Fitting an antibody to a greasy patch with a charged edge

The site on this NLP/P60 family secreted protein from Actinomycetes posed a mixed chemical problem. Nonpolar residues from a helix, strands and a loop lay alongside lysine and arginine, so an antibody Fv had to cover hydrocarbon while accommodating positive charge. All structures and binding outcomes here came from computer prediction, not measurement.

Target: MGGDGPGSYDCSGLTQAAWRSAGVSLPRTTYTQINAGTRVPRSGLAPGDLVFFYSGVSHVGLYIGGGKMIHAPRPGAPVRVAPIDEMPFAGATRPA

Starting Fv: VH: EVKLQESGGGLVQPGGSLKLSCATSGFTFIYAIMYWVRQTPEKRLEWVAYIVSFVFYTYYPDTVKGRFTISRDNAKNTLYLQMSRLKSEDTAMYYCARFDLIDEKDYWGQGTTVTVSS VL: DIVLTQSPSSLSASLGDTITITCHASQNILSYLSWYQQKPGNIPKLLIYKTSNLYTGVPSRFSGSGSGTGFTLTISSLQPEDIATYYCQQYDRNPLTFGGGTKLEIK

Predicted structure:
């Protein structure tokens, strides 16, 4: 996946950067991140949780409450706030 | 109630520097994506920079890259724009903004004026 | 950079009219386009996001449509308070960009 610095992120690079600022090292990819912590049901989401999408677990965002997440949709796109209902939910995990 | 208040604008000569501040309240600053937007005397709107408040991720268009730096102080809920090597083309009203897509309000400050003139 | 070209640049219309403003993107931006209203002397305010979603508190006489490269803002039943400059803005791709604006006057 792309970088986690200025100019662009991919989806799991953004979540990795967010949790690193809190002192938690996440693995690099969506499919390893979904296993990095305690699985959380959709009804139990709290801000900071990782939310995963699509049957291949191909996308991840950072939940910020109110049914919304911050995510990097793709390299070159702005990081943005989006509803978690915008994509098919595949799971969630709480890293720490 | 969300409040955004810019300060630090003024008159500067070309080549000068200025630091803008945006005091915020009424929302959870660390979950925000914060923006600086400017409006020129010709009424054109231009995005200047944005920052994701809980990580060090920033973006700048080429027109200001290398001259402007966006930053934040999460403990003070304050956004900054450090501007250097200012040009007459940087003359504008500078707004800070919080942009949101769904059921939350899109918030803009009242702006602070920067005039770059010899 | 994605260039947004608004048409017309200015428009004069009568109360009660229906008007349309177009925004053409130089590249496909899917549906990631917003519309802003700036009344004289005021800050810009969001009207529509993601092409067609009406922002909270915006009257239903405002509507948006389009996809890809072509987008339209429609204002029906024009009211005196609709005097403003209208801007489209894309957020599909960095850098974020605005259209040049459309100044609406009521004659």
């Amino acid at each position: 996946m792309g970088g986690d610095g200025p100019g662009s992120y991919d989806c799991s690079g953004l979540t990795q950067a967010a949790w690193r600022s809190a002192g938690v090292s996440l693995p690099r990819t969506t499919y390893t991140q979904i296993n990095a912590g305690t699985r959380v049901p959709r009804s139990g989401l709290a801000p900071g949780d990782l939310v995963f999408f699509y049957s291949g677990v191909s996308h991840v965002g950072l939940y910020i409450g109110g049914g919304k997440m911050i995510h990097a949709p793709r390299p070159g796109a702005p990081v943005r706030v989006a509803p978690i209902d915008e994509m098919p939910f595949a799971g969630a995990t709480r890293p720490a | 109630e969300v409040k955004l208040q810019e300060s630090g604008g003024g008159l500067v000569q070309p080549g000068g520097s200025l630091k803008l501040s945006c005091a915020t309240s009424g929302f959870t600053f660390i979950y925000a994506i914060m923006y600086w937007v400017r409006q020129t005397p010709e009424k054109r709107l231009e995005w200047v920079a944005y920052i994701v408040s809980f990580v060090f991720y920033t973006y700048y268009p080429d027109t200001v890259k290398g001259r402007f730096t966006i930053s934040r102080d999460n403990a003070k809920n304050t956004l900054y724009l450090q501007m250097s090597r200012l040009k007459s083309e940087d003359t504008a009203m500078y707004y800070c903004a919080r942009f949101d897509l769904i059921d939350e309000k899109d918030y803009w400050g009242q702006g602070t004026t920067v005039t770059v003139s010899s | 950079d994605i260039v947004l070209t608004q048409s017309p640049s200015s428009l004069s219309a009568s109360l009660g009219d229906t008007i349309t403003i177009t925004c053409h993107a130089s590249q496909n931006i899917l549906s990631y386009l917003s519309w802003y209203q700036q009344k004289p002397g005021n800050i810009p305010k969001l009207l529509i996001y993601k092409t067609s979603n009406l922002y909270t508190g915006v009257p239903s006489r405002f509507s948006g449509s389009g996809s890809g490269t072509g987008f339209t803002l429609t204002i029906s039943s024009l009211q005196p308070e609709d005097i403003a400059t209208y801007y489209c803005q894309q957020y599909d791709r960095n850098p974020l960009t605005f259209g040049g604006g459309t100044k609406l006057e009521i004659k």

Numbering runs sequentially along each chain. Antibody residues carry VH or VL, and all others belong to the target. Each design was built from and compared with the reference, the best design up to then.

1. VH I33T changed a residue lying against I70, V79, R80 and V81, while VH F56H changed one that grazed Y9. Predicted binding was weaker. No reliable pose emerged, but threonine may have been too small and polar for that largely greasy cluster.

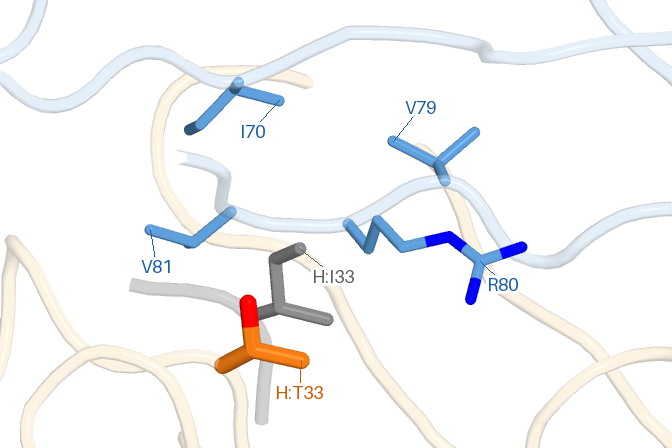
VH I33T near I70, V79, R80 and V81, with the old side chain gray, the new one orange and target residues blue. These views use one predicted model apiece and draw its polar contacts as dashes; the description keeps to bonds found in a majority of the models.

2. VH V52P replaced a valine touching V79, and VL Y91R replaced a tyrosine that rested on R80 and hydrogen-bonded to it through the backbone. The pair was expected to hurt. The pose was uncertain, though arginine could have repelled R80 and proline could have distorted CDR-H2.

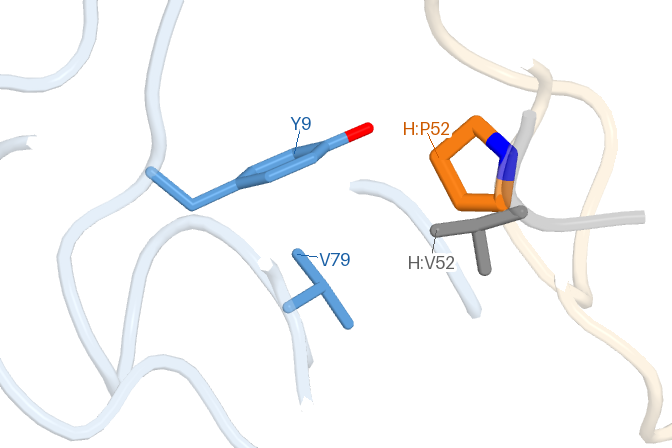
VH V52P near Y9 and V79.

3. VH I33T again altered the contact with I70, V79, R80 and V81, now alongside VH Y59R, whose tyrosine touched G7. Modelled binding weakened, with no dependable pose. Two setbacks cast suspicion on VH T33, although it was never tested alone.

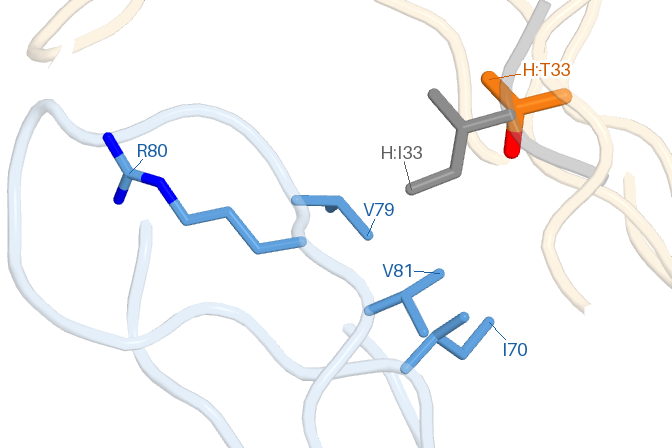
VH I33T beside I70, V79, R80 and V81.

4. VH Y31R removed a ring from P47. VL D92E lengthened an aspartate that had a salt bridge to R74 and backbone hydrogen bonds to R74 and R80. Predicted binding came out weaker. Glutamate kept the charge but perhaps misplaced it; the geometry was too uncertain to tell.

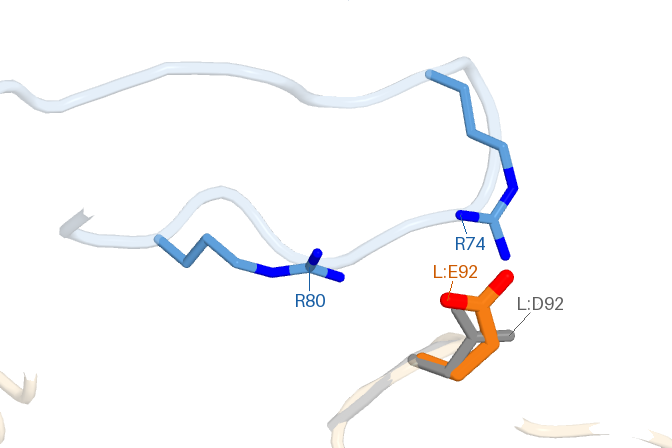
VL D92E near R74 and R80, laid onto the earlier design's pose.

5. VH I102M changed the residue against P83, and VL Y91D changed the tyrosine on R80. Predicted binding was stronger, making this the reference. Methionine still touched P83, while aspartate kept the backbone hydrogen bond and added a salt bridge to R80. That charge pairing plausibly outweighed the loss of contact between VH Y59 and G7.

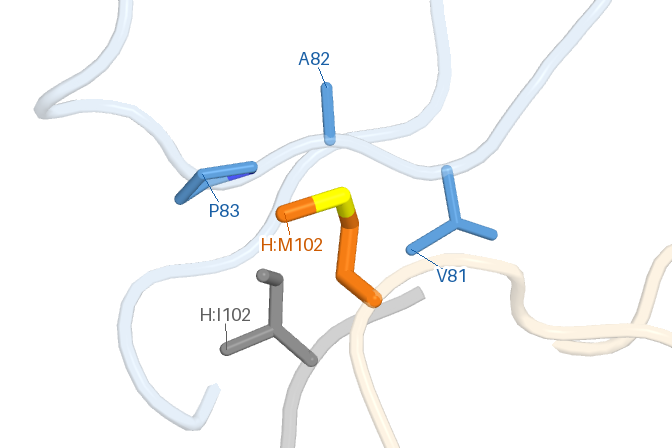
VH I102M near V81, A82 and P83.

6. VH V55G removed a side chain from A17 and A18, and VH M102I restored isoleucine at P83. These mutations were expected to help greatly, and both were carried forward. VH I102 touched V81, A82 and P83. Glycine made no lasting contact, but its neighbors rearranged: VH S53 reached I70, VH F54 let go of A18 and S21, and VH F56 gained L14 and A17. Glycine's backbone freedom probably let CDR-H2 seat that ring against the helix.

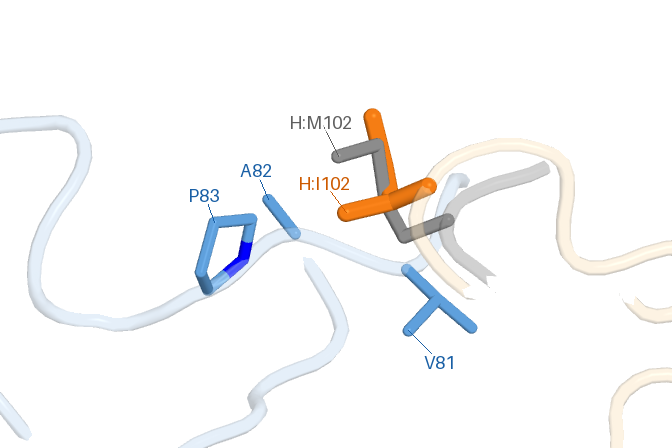
VH M102I near V81, A82 and P83.

7. VH V52A shortened a residue on I70 and V79, and VH S53A removed a hydroxyl beside I70. Predicted binding was much weaker. VH A53 still touched I70, but VH A52 lost steady contact and VH I33 came off I70. The missing valine bulk likely loosened the central packing.

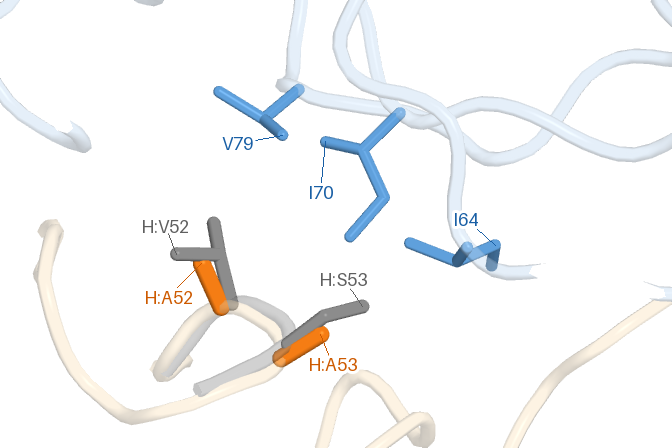
VH S53A and VH V52A near I64, I70 and V79.

8. VH F56V replaced the ring now spanning L14, A17, A18, L62 and I70. VL R93F replaced a positive charge close to R74. The combination was expected to hurt badly. Valine reached only A18, and although VL F93 lay against R74, VL D92 lost its backbone hydrogen bond there. Removing a repulsion apparently could not offset these losses.

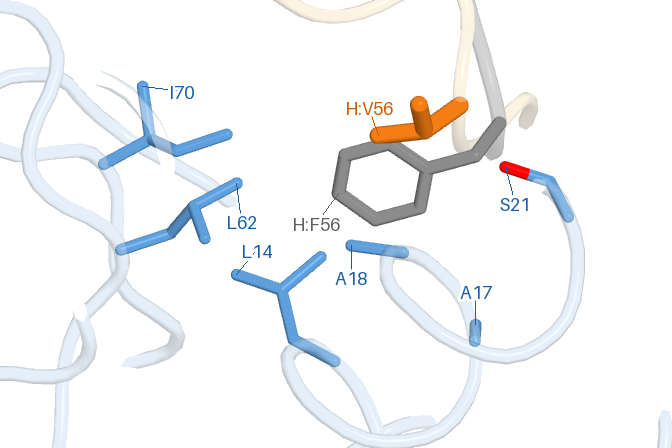
VH F56V among L14, A17, A18, S21, L62 and I70.

9. VH F56L offered the same helix-and-strand patch a larger aliphatic residue, again with VL R93F beside R74. Computed binding was far weaker than the reference's. No trustworthy pose formed, and leucine appeared no better a substitute than valine.

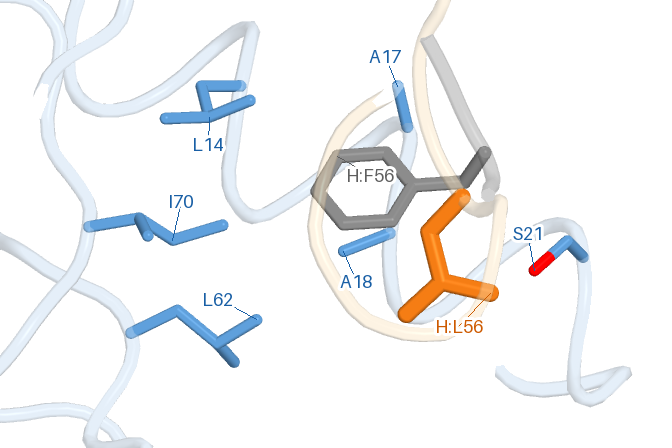
VH F56L among L14, A17, A18, S21, L62 and I70.

10. VH Y31Q replaced a tyrosine on P47 and I64, while VH F56L again removed the ring from its patch. Predicted binding weakened sharply. Glutamine hydrogen-bonded to the I64 backbone, but leucine touched only A18 and VH F54 lost L62. With VL R93 intact this time, the missing ring became the leading suspect.

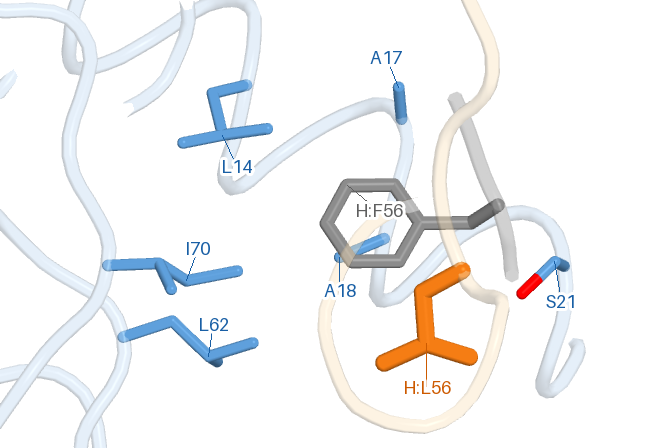
VH F56L facing L14, A17, A18, S21, L62 and I70.

11. VH I33R put a charge against I70, V79, R80 and V81, and VH F56L changed the ring bridging helix and strands. The result was much weaker predicted binding and no credible pose. Arginine probably suited neither the hydrocarbon nor R80, though the leucine alone might have explained the drop.

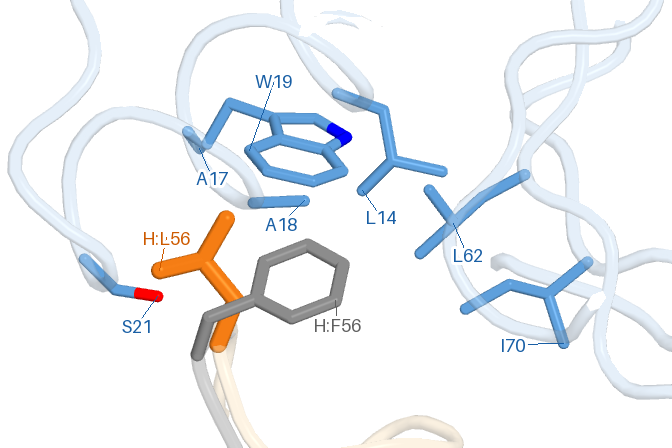
VH F56L near L14, A17, A18, L62 and I70, laid onto the earlier design's pose.

12. VH F54D replaced a ring on L62 and I64, and VL L30V trimmed a residue that only brushed R74. Together they were expected to hurt severely. The pose was unresolved, but stripping water from a carboxylate against nonpolar side chains seemed the likelier cost.

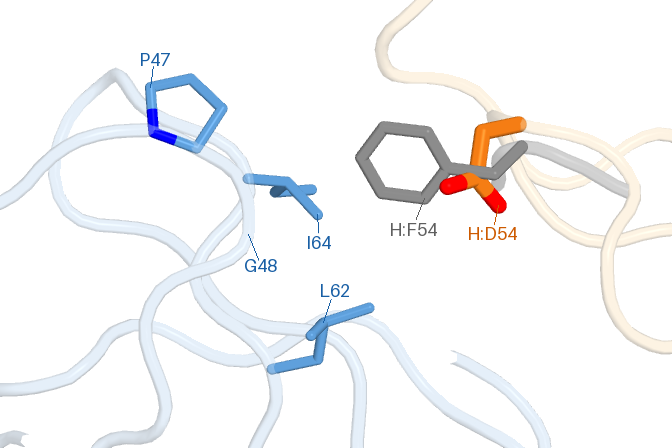
VH F54D near P47, G48, L62 and I64.

13. VH Y50K replaced a tyrosine that lay on P78 and hydrogen-bonded to the V79 backbone. VH F56Y added a hydroxyl to the ring on the nonpolar patch. Modelled binding was far weaker, without a reliable pose. Lysine may have sacrificed ring packing, or the hydroxyl may have lacked room.

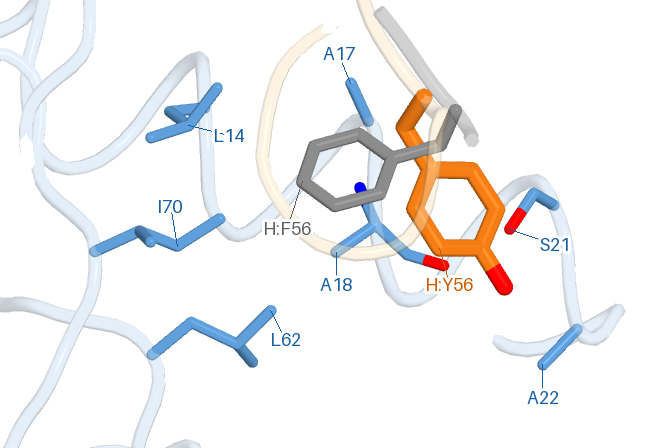
VH F56Y near L14, A17, A18, L62 and I70, laid onto the earlier design's pose.

14. VH V52T introduced a hydroxyl against I70 and V79, and VL L96I reshaped a residue on P78. Predicted binding was weaker. Both kept their partners, so the contacts did not explain the result; partly burying the hydroxyl was one possible cost.

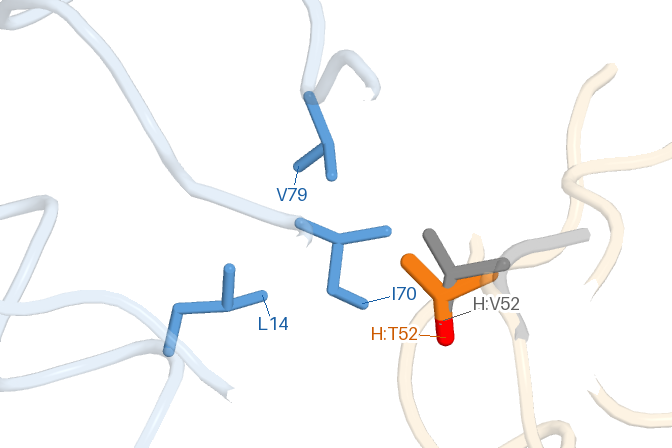
VH V52T near L14, I70 and V79.

15. VH Y31R replaced the tyrosine on P47 and I64, and VH Y57L replaced one on L14 and V79. Predicted binding grew stronger, and this became the reference. Arginine lay along I64 and G65 and hydrogen-bonded to the I64 backbone. Leucine met L14 and A17, VH Y59 reached V79, and VH R98 no longer sat near the like-charged K68. Since VH Y31R had also appeared in design 4, its value may have depended on the surrounding mutations, or leucine may have supplied the gain.

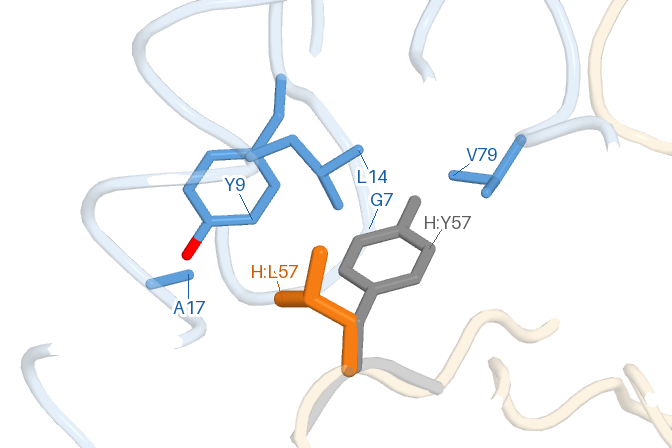
VH Y57L near G7, Y9, L14, A17 and V79.

16. VH Y59Q changed the tyrosine on V79, and VL Y32W enlarged the ring on R80. Predicted binding was essentially unchanged, so the reference stayed. Tryptophan kept R80, but glutamine found no steady partner, VH L57 left the helix and VH R31 lost its packing against I64. VH Y50 gained packing on V79, perhaps compensating.

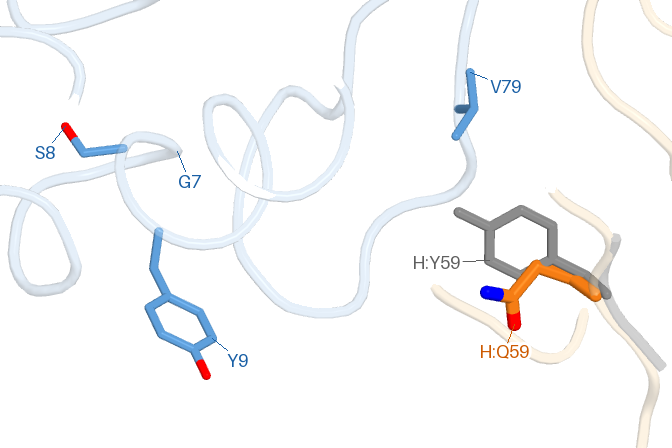
VH Y59Q near G7, S8, Y9 and V79.

17. VH S53H enlarged a residue against I70, while VL D92H replaced the aspartate paired with R74. This was expected to hurt a great deal. No dependable pose remained, but mostly neutral histidine would have forfeited the salt bridge and could have crowded I70.

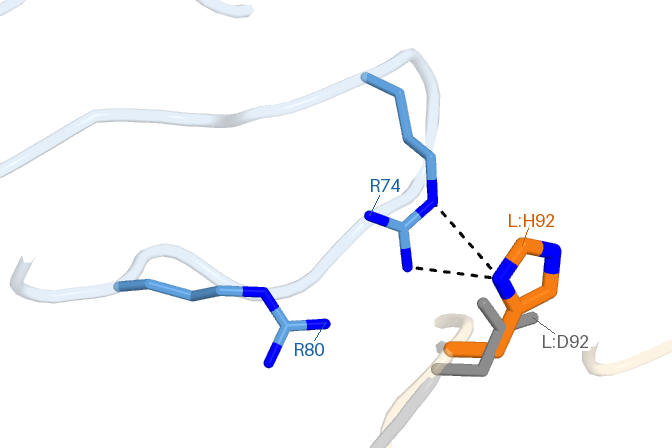
VL D92H near R74 and R80.

18. VH Y50R replaced the tyrosine on P78 and V79, and VH L57K replaced the leucine on L14 and A17. Predicted binding was much weaker, with the pose uncertain. Both mutations presumably put charge on surfaces better served by hydrocarbon.

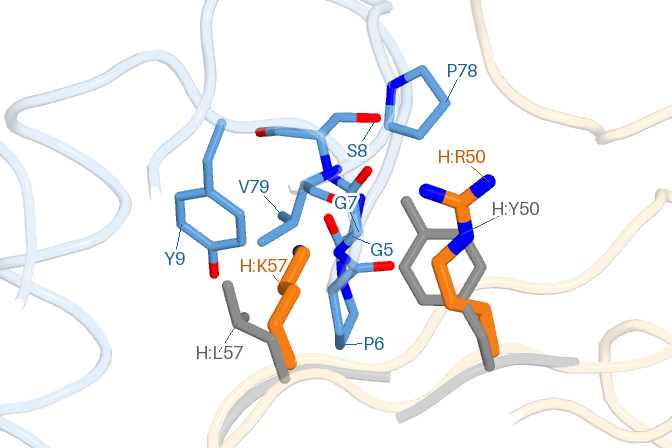
VH L57K and VH Y50R near G7, Y9, P78 and V79, laid onto the earlier design's pose.

Design 15 was the best overall, with a confidently modelled interface and far stronger predicted binding than the start. It carried VH Y31R, VH V55G, VH Y57L and VL Y91D.

Final Fv: VH: EVKLQESGGGLVQPGGSLKLSCATSGFTFIRAIMYWVRQTPEKRLEWVAYIVSFGFLTYYPDTVKGRFTISRDNAKNTLYLQMSRLKSEDTAMYYCARFDLIDEKDYWGQGTTVTVSS VL: DIVLTQSPSSLSASLGDTITITCHASQNILSYLSWYQQKPGNIPKLLIYKTSNLYTGVPSRFSGSGSGTGFTLTISSLQPEDIATYYCQQDDRNPLTFGGGTKLEIK

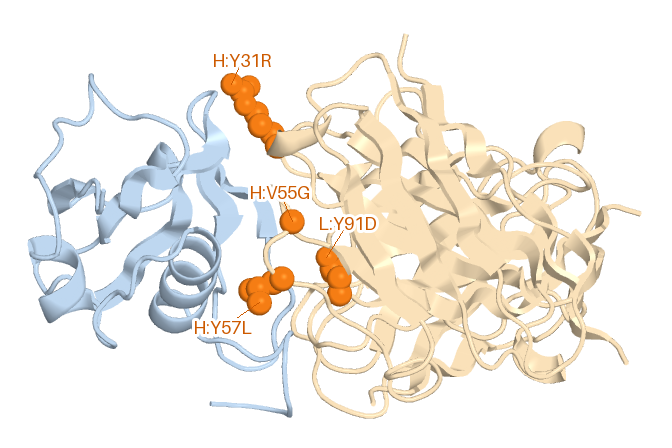
The final complex, with the target pale blue, the antibody pale orange and side chains that differ from the start as orange spheres.

The predictions favored a nonpolar center: VH I33 and VH V52 on I70 and V79, VH F54 on L62 and I64, and above all VH F56 bridging helix and strands, with flexible VH G55 beside it. Compact VH S53, VH L57 and VH I102 fitted against I70, the helix and P83, respectively. The ring of VH Y50 covered P78, and both it and VH R31 hydrogen-bonded to target backbone.

At the charged edge, the favored pattern was aspartate: VL D91 for R80, VL D92 for R74 and VH D103 for K68, with an aromatic VL residue 32 against R80. Because mutations came in pairs, individual roles remained inferences. Still, the predictions argued against shrinking the central side chains, putting charge or extra polarity on the greasy surface, or disturbing the aspartates that faced the target's arginines.